# Mutating a minibinder against a WXG100 protein

The target is a WXG100 family type VII secretion target from Actinomycetota.

Target sequence: MAVIGAEIGDLNSLNVSLKRQSGAVDTLLSELTTQVHNANWKGGAADRFRASWESEYRPALRSLSAALTSAAEEVRRRAEALTAAGA

Starting binder: EEEEEEEEEEEEEEEEEEDKKKLKKLLKKFLKLLKKMHPEMKELVKEIPPPNDDEEIEEALKKVLKFQLNSIRLAREMIKDVD

Backbone model:
């Protein structure tokens, strides 16, 4: 009884942490996207950075956010399955 | 006339440098976040209770850890590129 409750508690804490990290990444990614596009920064270096932002940097950071969200879903499903089994 | 043109050019250069500093500051904030997130996640992964036979959770968490490290590397590259 107590062992299952402790596992569910740990999974719920992990789920909360994964969601918090995903939200923090999303917030900063949104702020970065705005600044990358709106900065008064011109020239070849700026053009190359903005091109790299769209082709490489932004997709990689979105992948991190998606991985955090996907892991949170898997953890949630296991916690719910354990809850149903112990109910 | 010439003073006004020169003043306008200086103002534009100051705005560009300020905006580049803001972008660099945001990138450094992001790097700091990632460097905090990765060890926190490593500790949480160690504390996941047995059984470790849930391959879907294990694979999902391994992917998170891998992408965190890659994101740290990319954040450093972005900061360098703005410099």
């Amino acid at each position: 009884m107590a062992v299952i409750g402790a596992e569910i508690g740990d999974l719920n804490s992990l789920n909360v942490s994964l969601k918090r990290q995903s939200g923090a990444v999303d917030t900063l990614l949104s702020e970065l996207t705005t600044q990358v596009h709106n900065a008064n920064w011109k020239g070849g270096a700026a053009d190359r950075f903005r091109a790299s932002w769209e082709s490489e940097y932004r997709p990689a950071l979105r992948s991190l956010s998606a991985a955090l969200t996907s892991a949170a879903e898997e953890v949630r499903r296991r916690a719910e399955a354990l809850t149903a089994a112990g109910a | 006339e010439e003073e006004e043109e020169e003043e306008e050019e200086e103002e534009e250069e100051e705005e560009e440098e300020e905006d580049k500093k803001k972008l660099k500051k945001l990138l450094k904030k992001f790097l700091k976040l990632l460097k905090k997130m990765h060890p926190e996640m490593k500790e949480l992964v160690k504390e996941i209770p047995p059984p470790n036979d849930d391959e879907e959770i294990e694979e999902a968490l391994k992917k998170v850890l891998k992408f965190q490290l890659n994101s740290i590397r990319l954040a450093r590259e972005m900061i360098k590129d703005v410099d």

Every structure and binding outcome here comes from computation, and none has been measured.

## 1. M37H+M41N

Assume M37H+M41N is introduced into the starting binder. Is binding predicted to drop? Yes, sharply.

Both methionines sit in the binder's first helix, M37 against target Q21 and V25, and M41 against target L14 and L18. The variant has no reliable docked structure. Polar side chains probably suit this largely greasy surface poorly, though either mutation could be responsible.

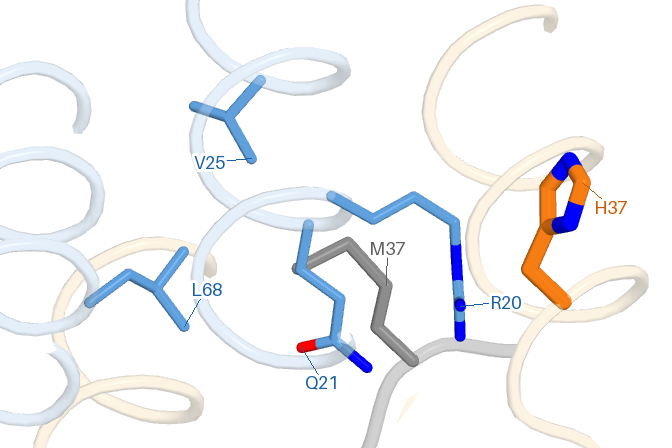
M37H overlaid on the earlier pose near target R20, Q21, V25 and L68, with the old side chain gray, the new one orange and target residues blue. Dashes in these pictures mark polar contacts in a single prediction; the text follows the consensus of the predictions, so the two can differ.

## 2. D53I+D81E

Does D53I+D81E hurt predicted binding? No, it helps, and both mutations carry forward into the running best.

Binder D81, near the end of the second helix, rests on target F49 and hydrogen-bonds to Y57. The longer glutamate keeps those contacts and also packs against Y57. Binder position 53, in the connecting loop, makes no lasting contact as either residue, but its neighbors gain some: I48 meets target L11, N52 meets E7, and P51 forms a backbone hydrogen bond with R78. The benefit could come from the extra reach, a better-seated loop, or both.

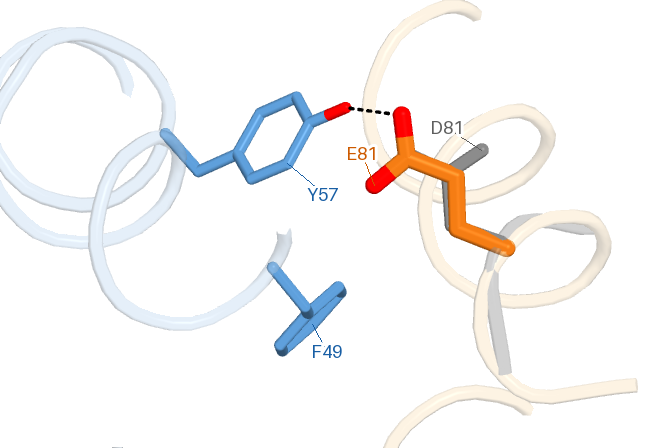
D81E beside target F49 and Y57.

## 3. M37N+K63N

Would M37N+K63N hurt how this binder sticks to the target? Yes, it's predicted to hurt badly.

No convincing complex emerges. Binder K63, in the second helix, only grazes target A67, while M37 lies against target Q21 and V25. That makes M37N the likelier culprit: asparagine is shorter than methionine, and its amide needs hydrogen-bond partners that a valine side chain cannot offer.

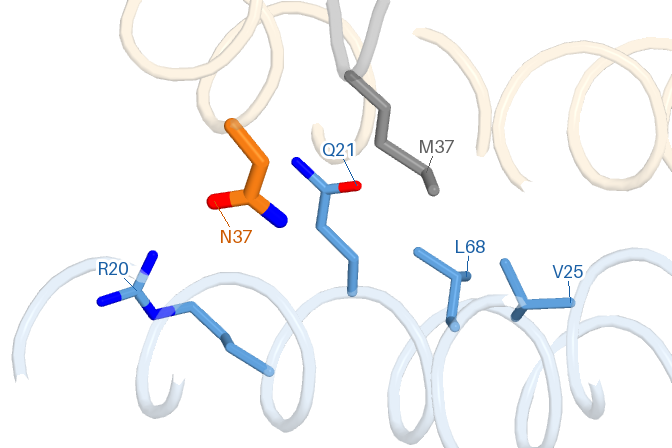
M37N overlaid on the earlier pose, with target R20, Q21, V25 and L68.

## 4. K20V+M41D

Does K20V+M41D improve binding to the target? No, it makes predicted binding much worse.

In the binder's first helix, valine at 20 touches target W41 as lysine did. Aspartate at 41, however, gives up methionine's packing on target L14 and L18 and hydrogen-bonds to Q21 instead. The binder's loop also loses contacts with target D10, L11 and R78. The new hydrogen bond seems poor compensation for putting a charge beside exposed leucines.

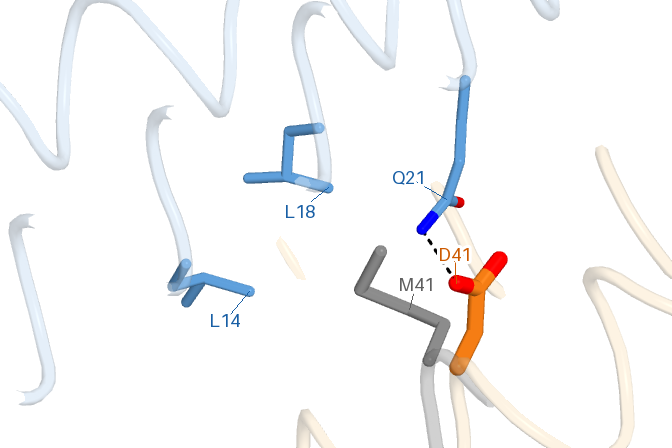
M41D with target L14, L18 and Q21.

## 5. E1S+M41D

Is E1S+M41D likely to strengthen binding? No, it probably weakens it greatly.

E1, at the binder's tip, has no stable contact to lose, yet the variant cannot be placed on the target with confidence. M41D has now fared badly with different partners, which suggests that target L14 and L18 need a hydrophobic neighbor.

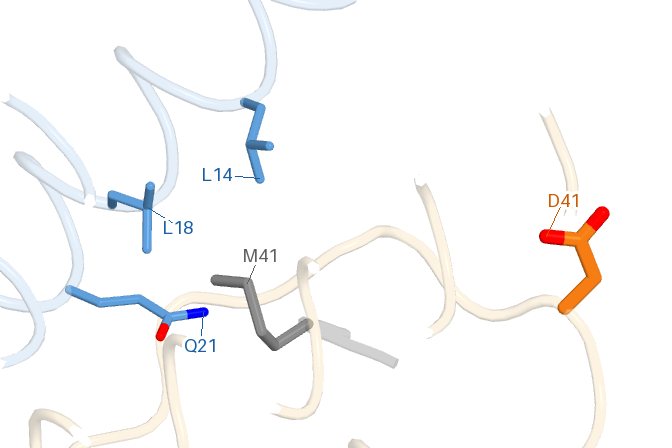
M41D overlaid on the earlier pose, facing target L14, L18 and Q21.

## 6. M37N+F67Q

Would M37N+F67Q count as an affinity-maturing change? No, predicted affinity erodes severely.

Binder F67 lays its ring across target S63, L64 and A67 from the second helix, while M37 covers target Q21 and V25 from the first. Swapping both for amides leaves no trustworthy pose, plausibly because each helix loses a hydrophobic foothold. With M37N already suspect, the cost of F67Q is unclear.

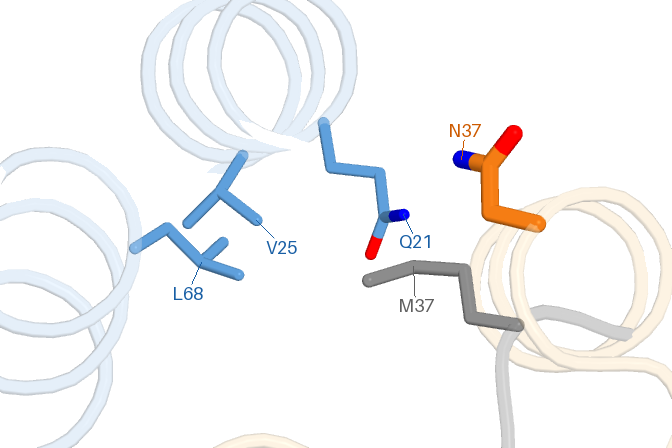
M37N near target Q21, V25 and L68.

## 7. L23F+D54E

Assume L23F+D54E is introduced. Is binding predicted to drop? Yes, steeply.

Binder L23, in the first helix, nestles against target Q35 and W41, and loop residue D54 just brushes target R78. Both swaps keep the chemistry and add size. A rigid phenyl ring may be too bulky beside the target's tryptophan, but without a dependable model of the variant, that remains a guess.

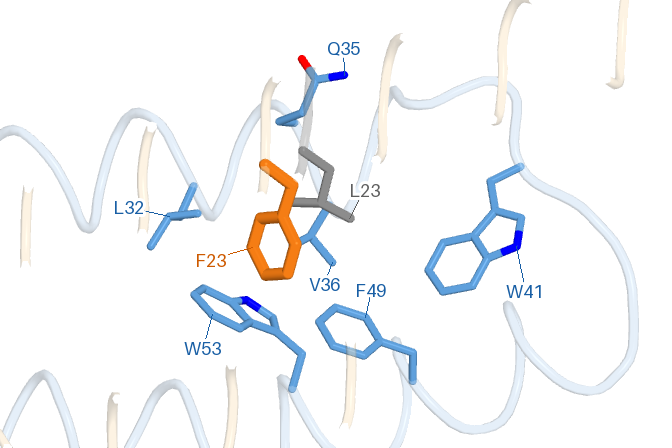
L23F overlaid on the earlier pose among target L32, Q35, V36, W41, F49 and W53.

## 8. E16D+E47K

Does E16D+E47K hurt predicted binding? No, it is essentially unchanged, and the running best stays.

Both sites are in the binder's first helix. Aspartate at 16 keeps glutamate's packing on target N40 and W41 and adds a hydrogen bond to N40. Lysine at 47 turns a glancing touch on target D10 into packing, with a charge that should suit it. Elsewhere, binder M37 shifts from target V25 to L64 and L68, and M41 loses target L14. The gains and losses may simply cancel.

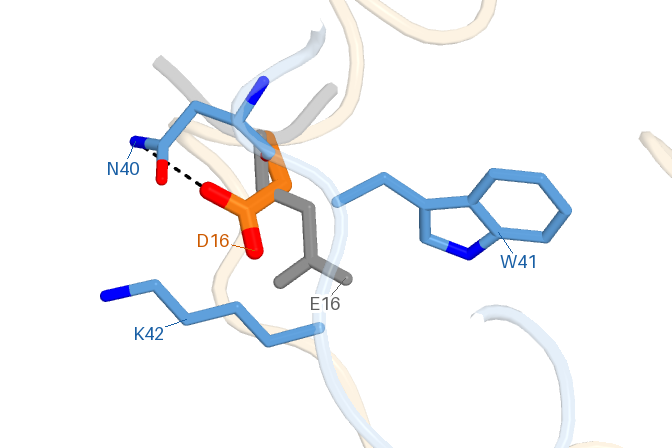
E16D beside target N40, W41 and K42.

## 9. D19L+F30H

Would D19L+F30H hurt how the binder sticks? Yes, it's predicted to hurt a great deal.

The binder docks differently. In its first helix, D19 hydrogen-bonds to target Q35 and the backbone of N40. Leucine loses those bonds and packs on target Q35, V36, A39 and W41. Binder F30 reaches target V25, L28, L32 and L61, whereas the more polar histidine loses L32 and L61 and sits by A24, V25 and L28. The pair may remove both a polar tether and a hydrophobic anchor.

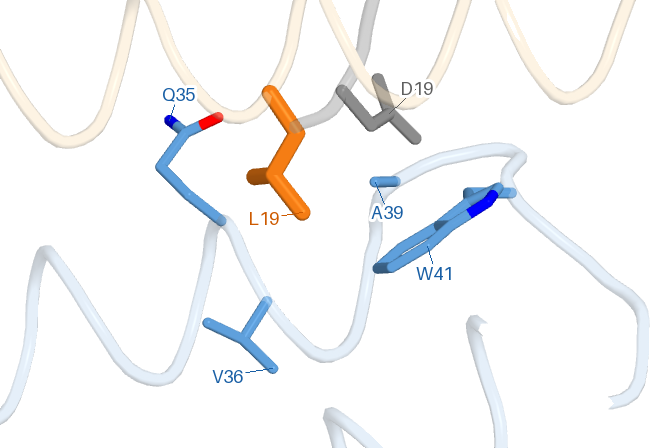
D19L with the old binder overlaid on the new pose, near target Q35, V36, A39 and W41.

## 10. E12K+S71L

Does E12K+S71L improve binding? No, predicted binding gets worse.

Binder E12, in the first helix, forms a salt bridge with target K42. Lysine breaks it, brings a like charge and only skims target N40. In the second helix, leucine at 71 packs against target A60, L61 and L64, which serine scarcely reaches. That looks attractive, but binder F30 and L33 lose target V25, and M41 loses target L14. Either the charge reversal or the added bulk could explain the decline.

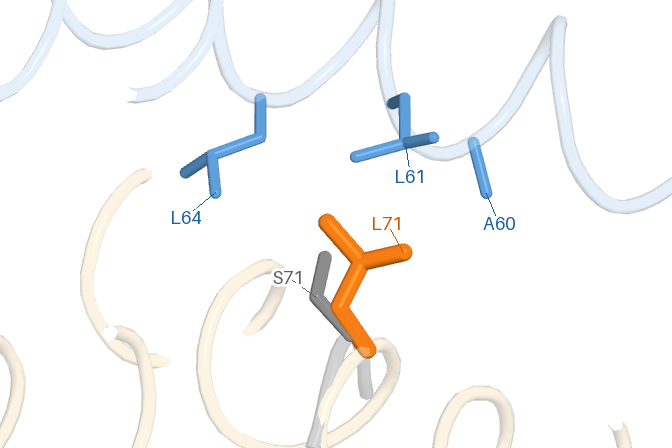
S71L against target A60, L61 and L64.

## 11. E15V+F30L

Is E15V+F30L likely to strengthen binding? Yes, likely, and both mutations join the running best.

Valine at binder position 15 packs on target N40, which glutamate hardly touches. Further along the first helix, leucine at 30 lets go of target V25 but keeps L28, L32 and L61. Unlike histidine, it stays fully hydrophobic, so this patch appears to need nonpolar packing more than a ring.

Binder M37 also moves onto target L64 and L68, and V45 meets target L14. Those shifts occur in step 8 without a benefit, so they alone don't explain this one, and neither mutation can claim sole credit.

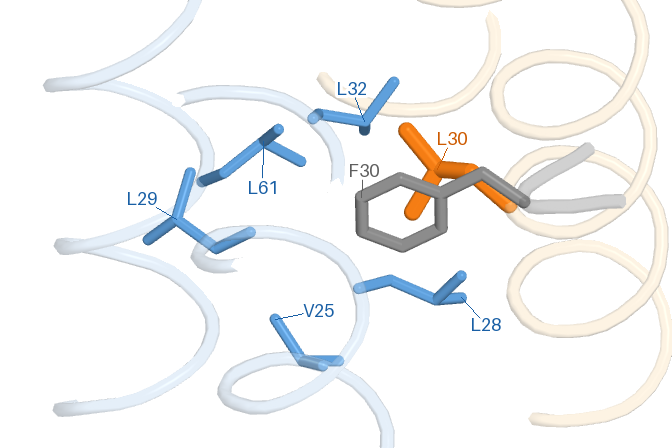
F30L among target V25, L28, L29, L32 and L61.

## 12. E1S+K21R

Would E1S+K21R be considered an affinity-maturing change? No, predicted affinity stays flat, and neither mutation is kept.

Neither the binder's tip nor position 21 in its first helix engages the target steadily, before or after. Binder M41 slips off target L14 at no evident cost, though it remains a hydrophobic residue. E1S looks harmless here, which points further toward M41D as the cause in step 5.

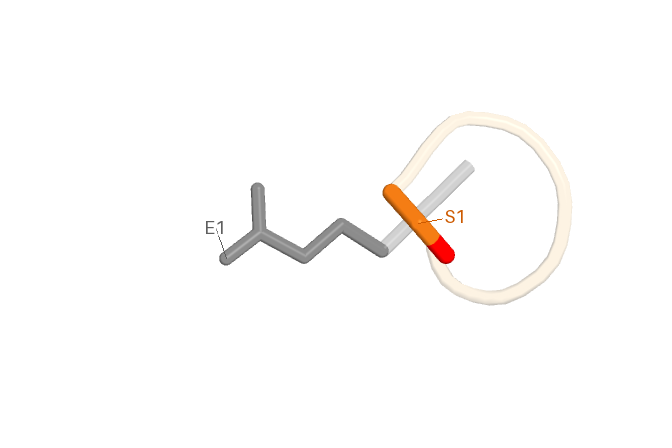
E1S, with no target residue close enough to draw.

## 13. E1S+M41D

Assume E1S+M41D is introduced into the current running best. Is binding predicted to drop? Yes, drastically.

As before, no credible pose is found. The mutations from step 11 offer no rescue, and with E1S tolerated in step 12, the likely cause is a carboxylate replacing the binder methionine that covers target L14 and L18.

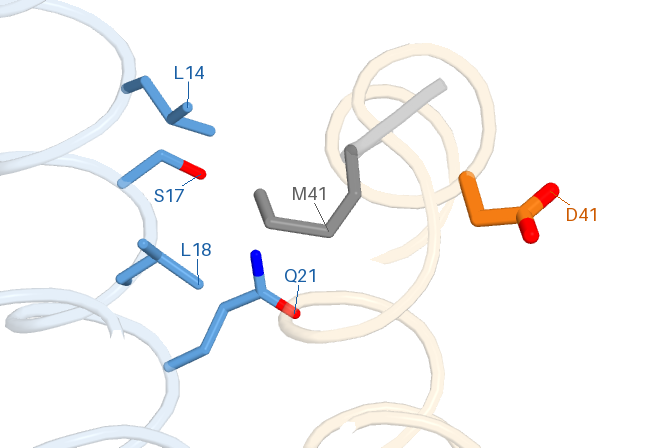
M41D overlaid on the earlier pose beside target L14, S17, L18 and Q21.

## 14. M37N+F67Q

Does M37N+F67Q hurt predicted binding on this newer background? Yes, heavily.

Binder M37 now touches target Q21, L64 and L68, and F67 still covers target S63, L64 and A67. Both mutations therefore take hydrophobic cover away from target L64, which may be why the variant again has no reliable placement.

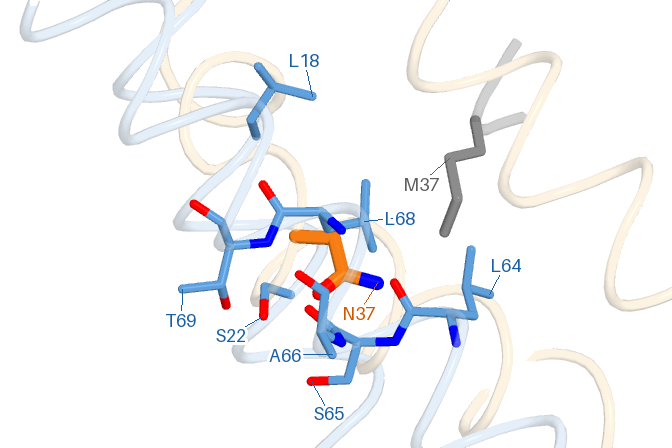
M37N overlaid on the earlier pose, with target L18, S22, L64, S65, A66, L68 and T69.

## 15. L74D+M78A

Would L74D+M78A hurt how the binder sticks? Yes, it's predicted to hurt, though less than the polar swaps involving positions 37 and 41.

Both residues face an aromatic cluster from the binder's second helix. Aspartate at 74 still touches target Y57, as leucine did, but brings a charge to the ring. Alanine at 78 keeps target F49 and Y57 but no longer reaches W53. The cluster probably prefers larger nonpolar partners.

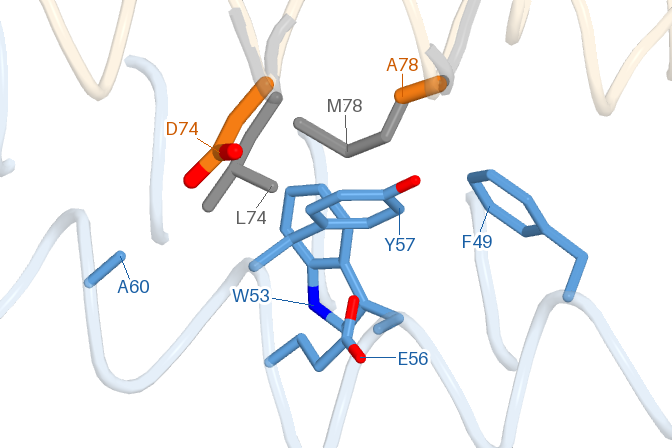
L74D+M78A facing target F49, W53, E56, Y57 and A60.

## 16. M37L+P51W

Does M37L+P51W improve binding? No, it's predicted to be roughly neutral, so the running best stands.

Leucine at binder position 37 keeps methionine's contacts with target Q21, L64 and L68. Set beside the histidine and asparagine variants, this suggests that hydrophobic character is what counts there. In the binder's loop, tryptophan at 51 retains the hydrogen bond to target R78, which runs through the backbone and so needs no particular side chain.

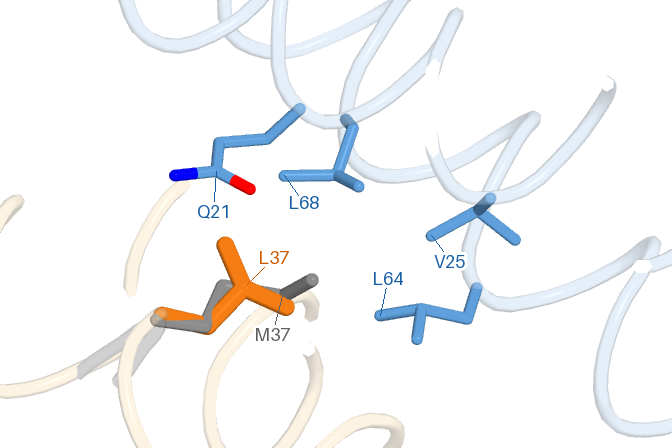
M37L with target Q21, V25, L64 and L68.

## What this target wants

The best design overall is the one from step 11. It carries E15V+F30L+D53I+D81E and is predicted to bind better than the start, with a confidently modelled interface.

Final binder: EEEEEEEEEEEEEEVEEEDKKKLKKLLKKLLKLLKKMHPEMKELVKEIPPPNIDEEIEEALKKVLKFQLNSIRLAREMIKEVD

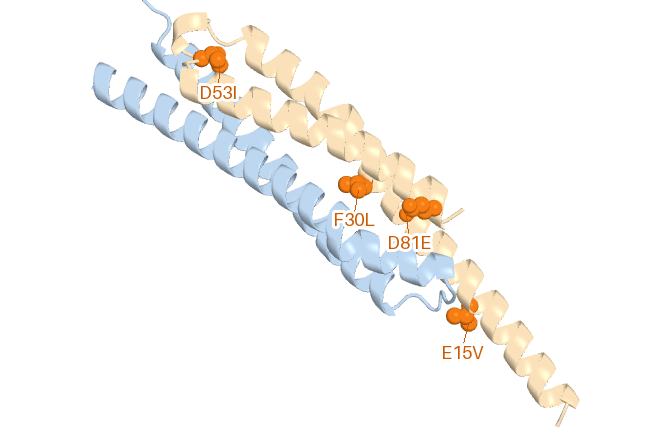
The final complex, target pale blue and binder pale orange, with side chains that differ from the start as orange spheres.

The predictions favor a long hydrophobic face spanning both binder helices. The strongest evidence is at binder positions 41 and 37: methionine at 41 over target L14 and L18, and methionine or leucine at 37 against target L64 and L68. Leucine suits binder position 30, opposite target L28, L32 and L61. The better designs also keep L23 by target W41, F67 over target L64, and L74 and M78 on the target's aromatic cluster.

Around that face, the predictions favor hydrogen-bonding side chains at binder D19, for the target's N40 loop, and E81, for target Y57. The best design also has valine at 15 and isoleucine at 53, and keeps an acid at 12.

Since mutations come in pairs, these individual preferences are inferences. The clearest thing to avoid is a polar or charged residue at binder position 37 or 41. The predictions also counsel caution with polarity at 30, 67 and 74, extra bulk at 23 and a shorter side chain at 78.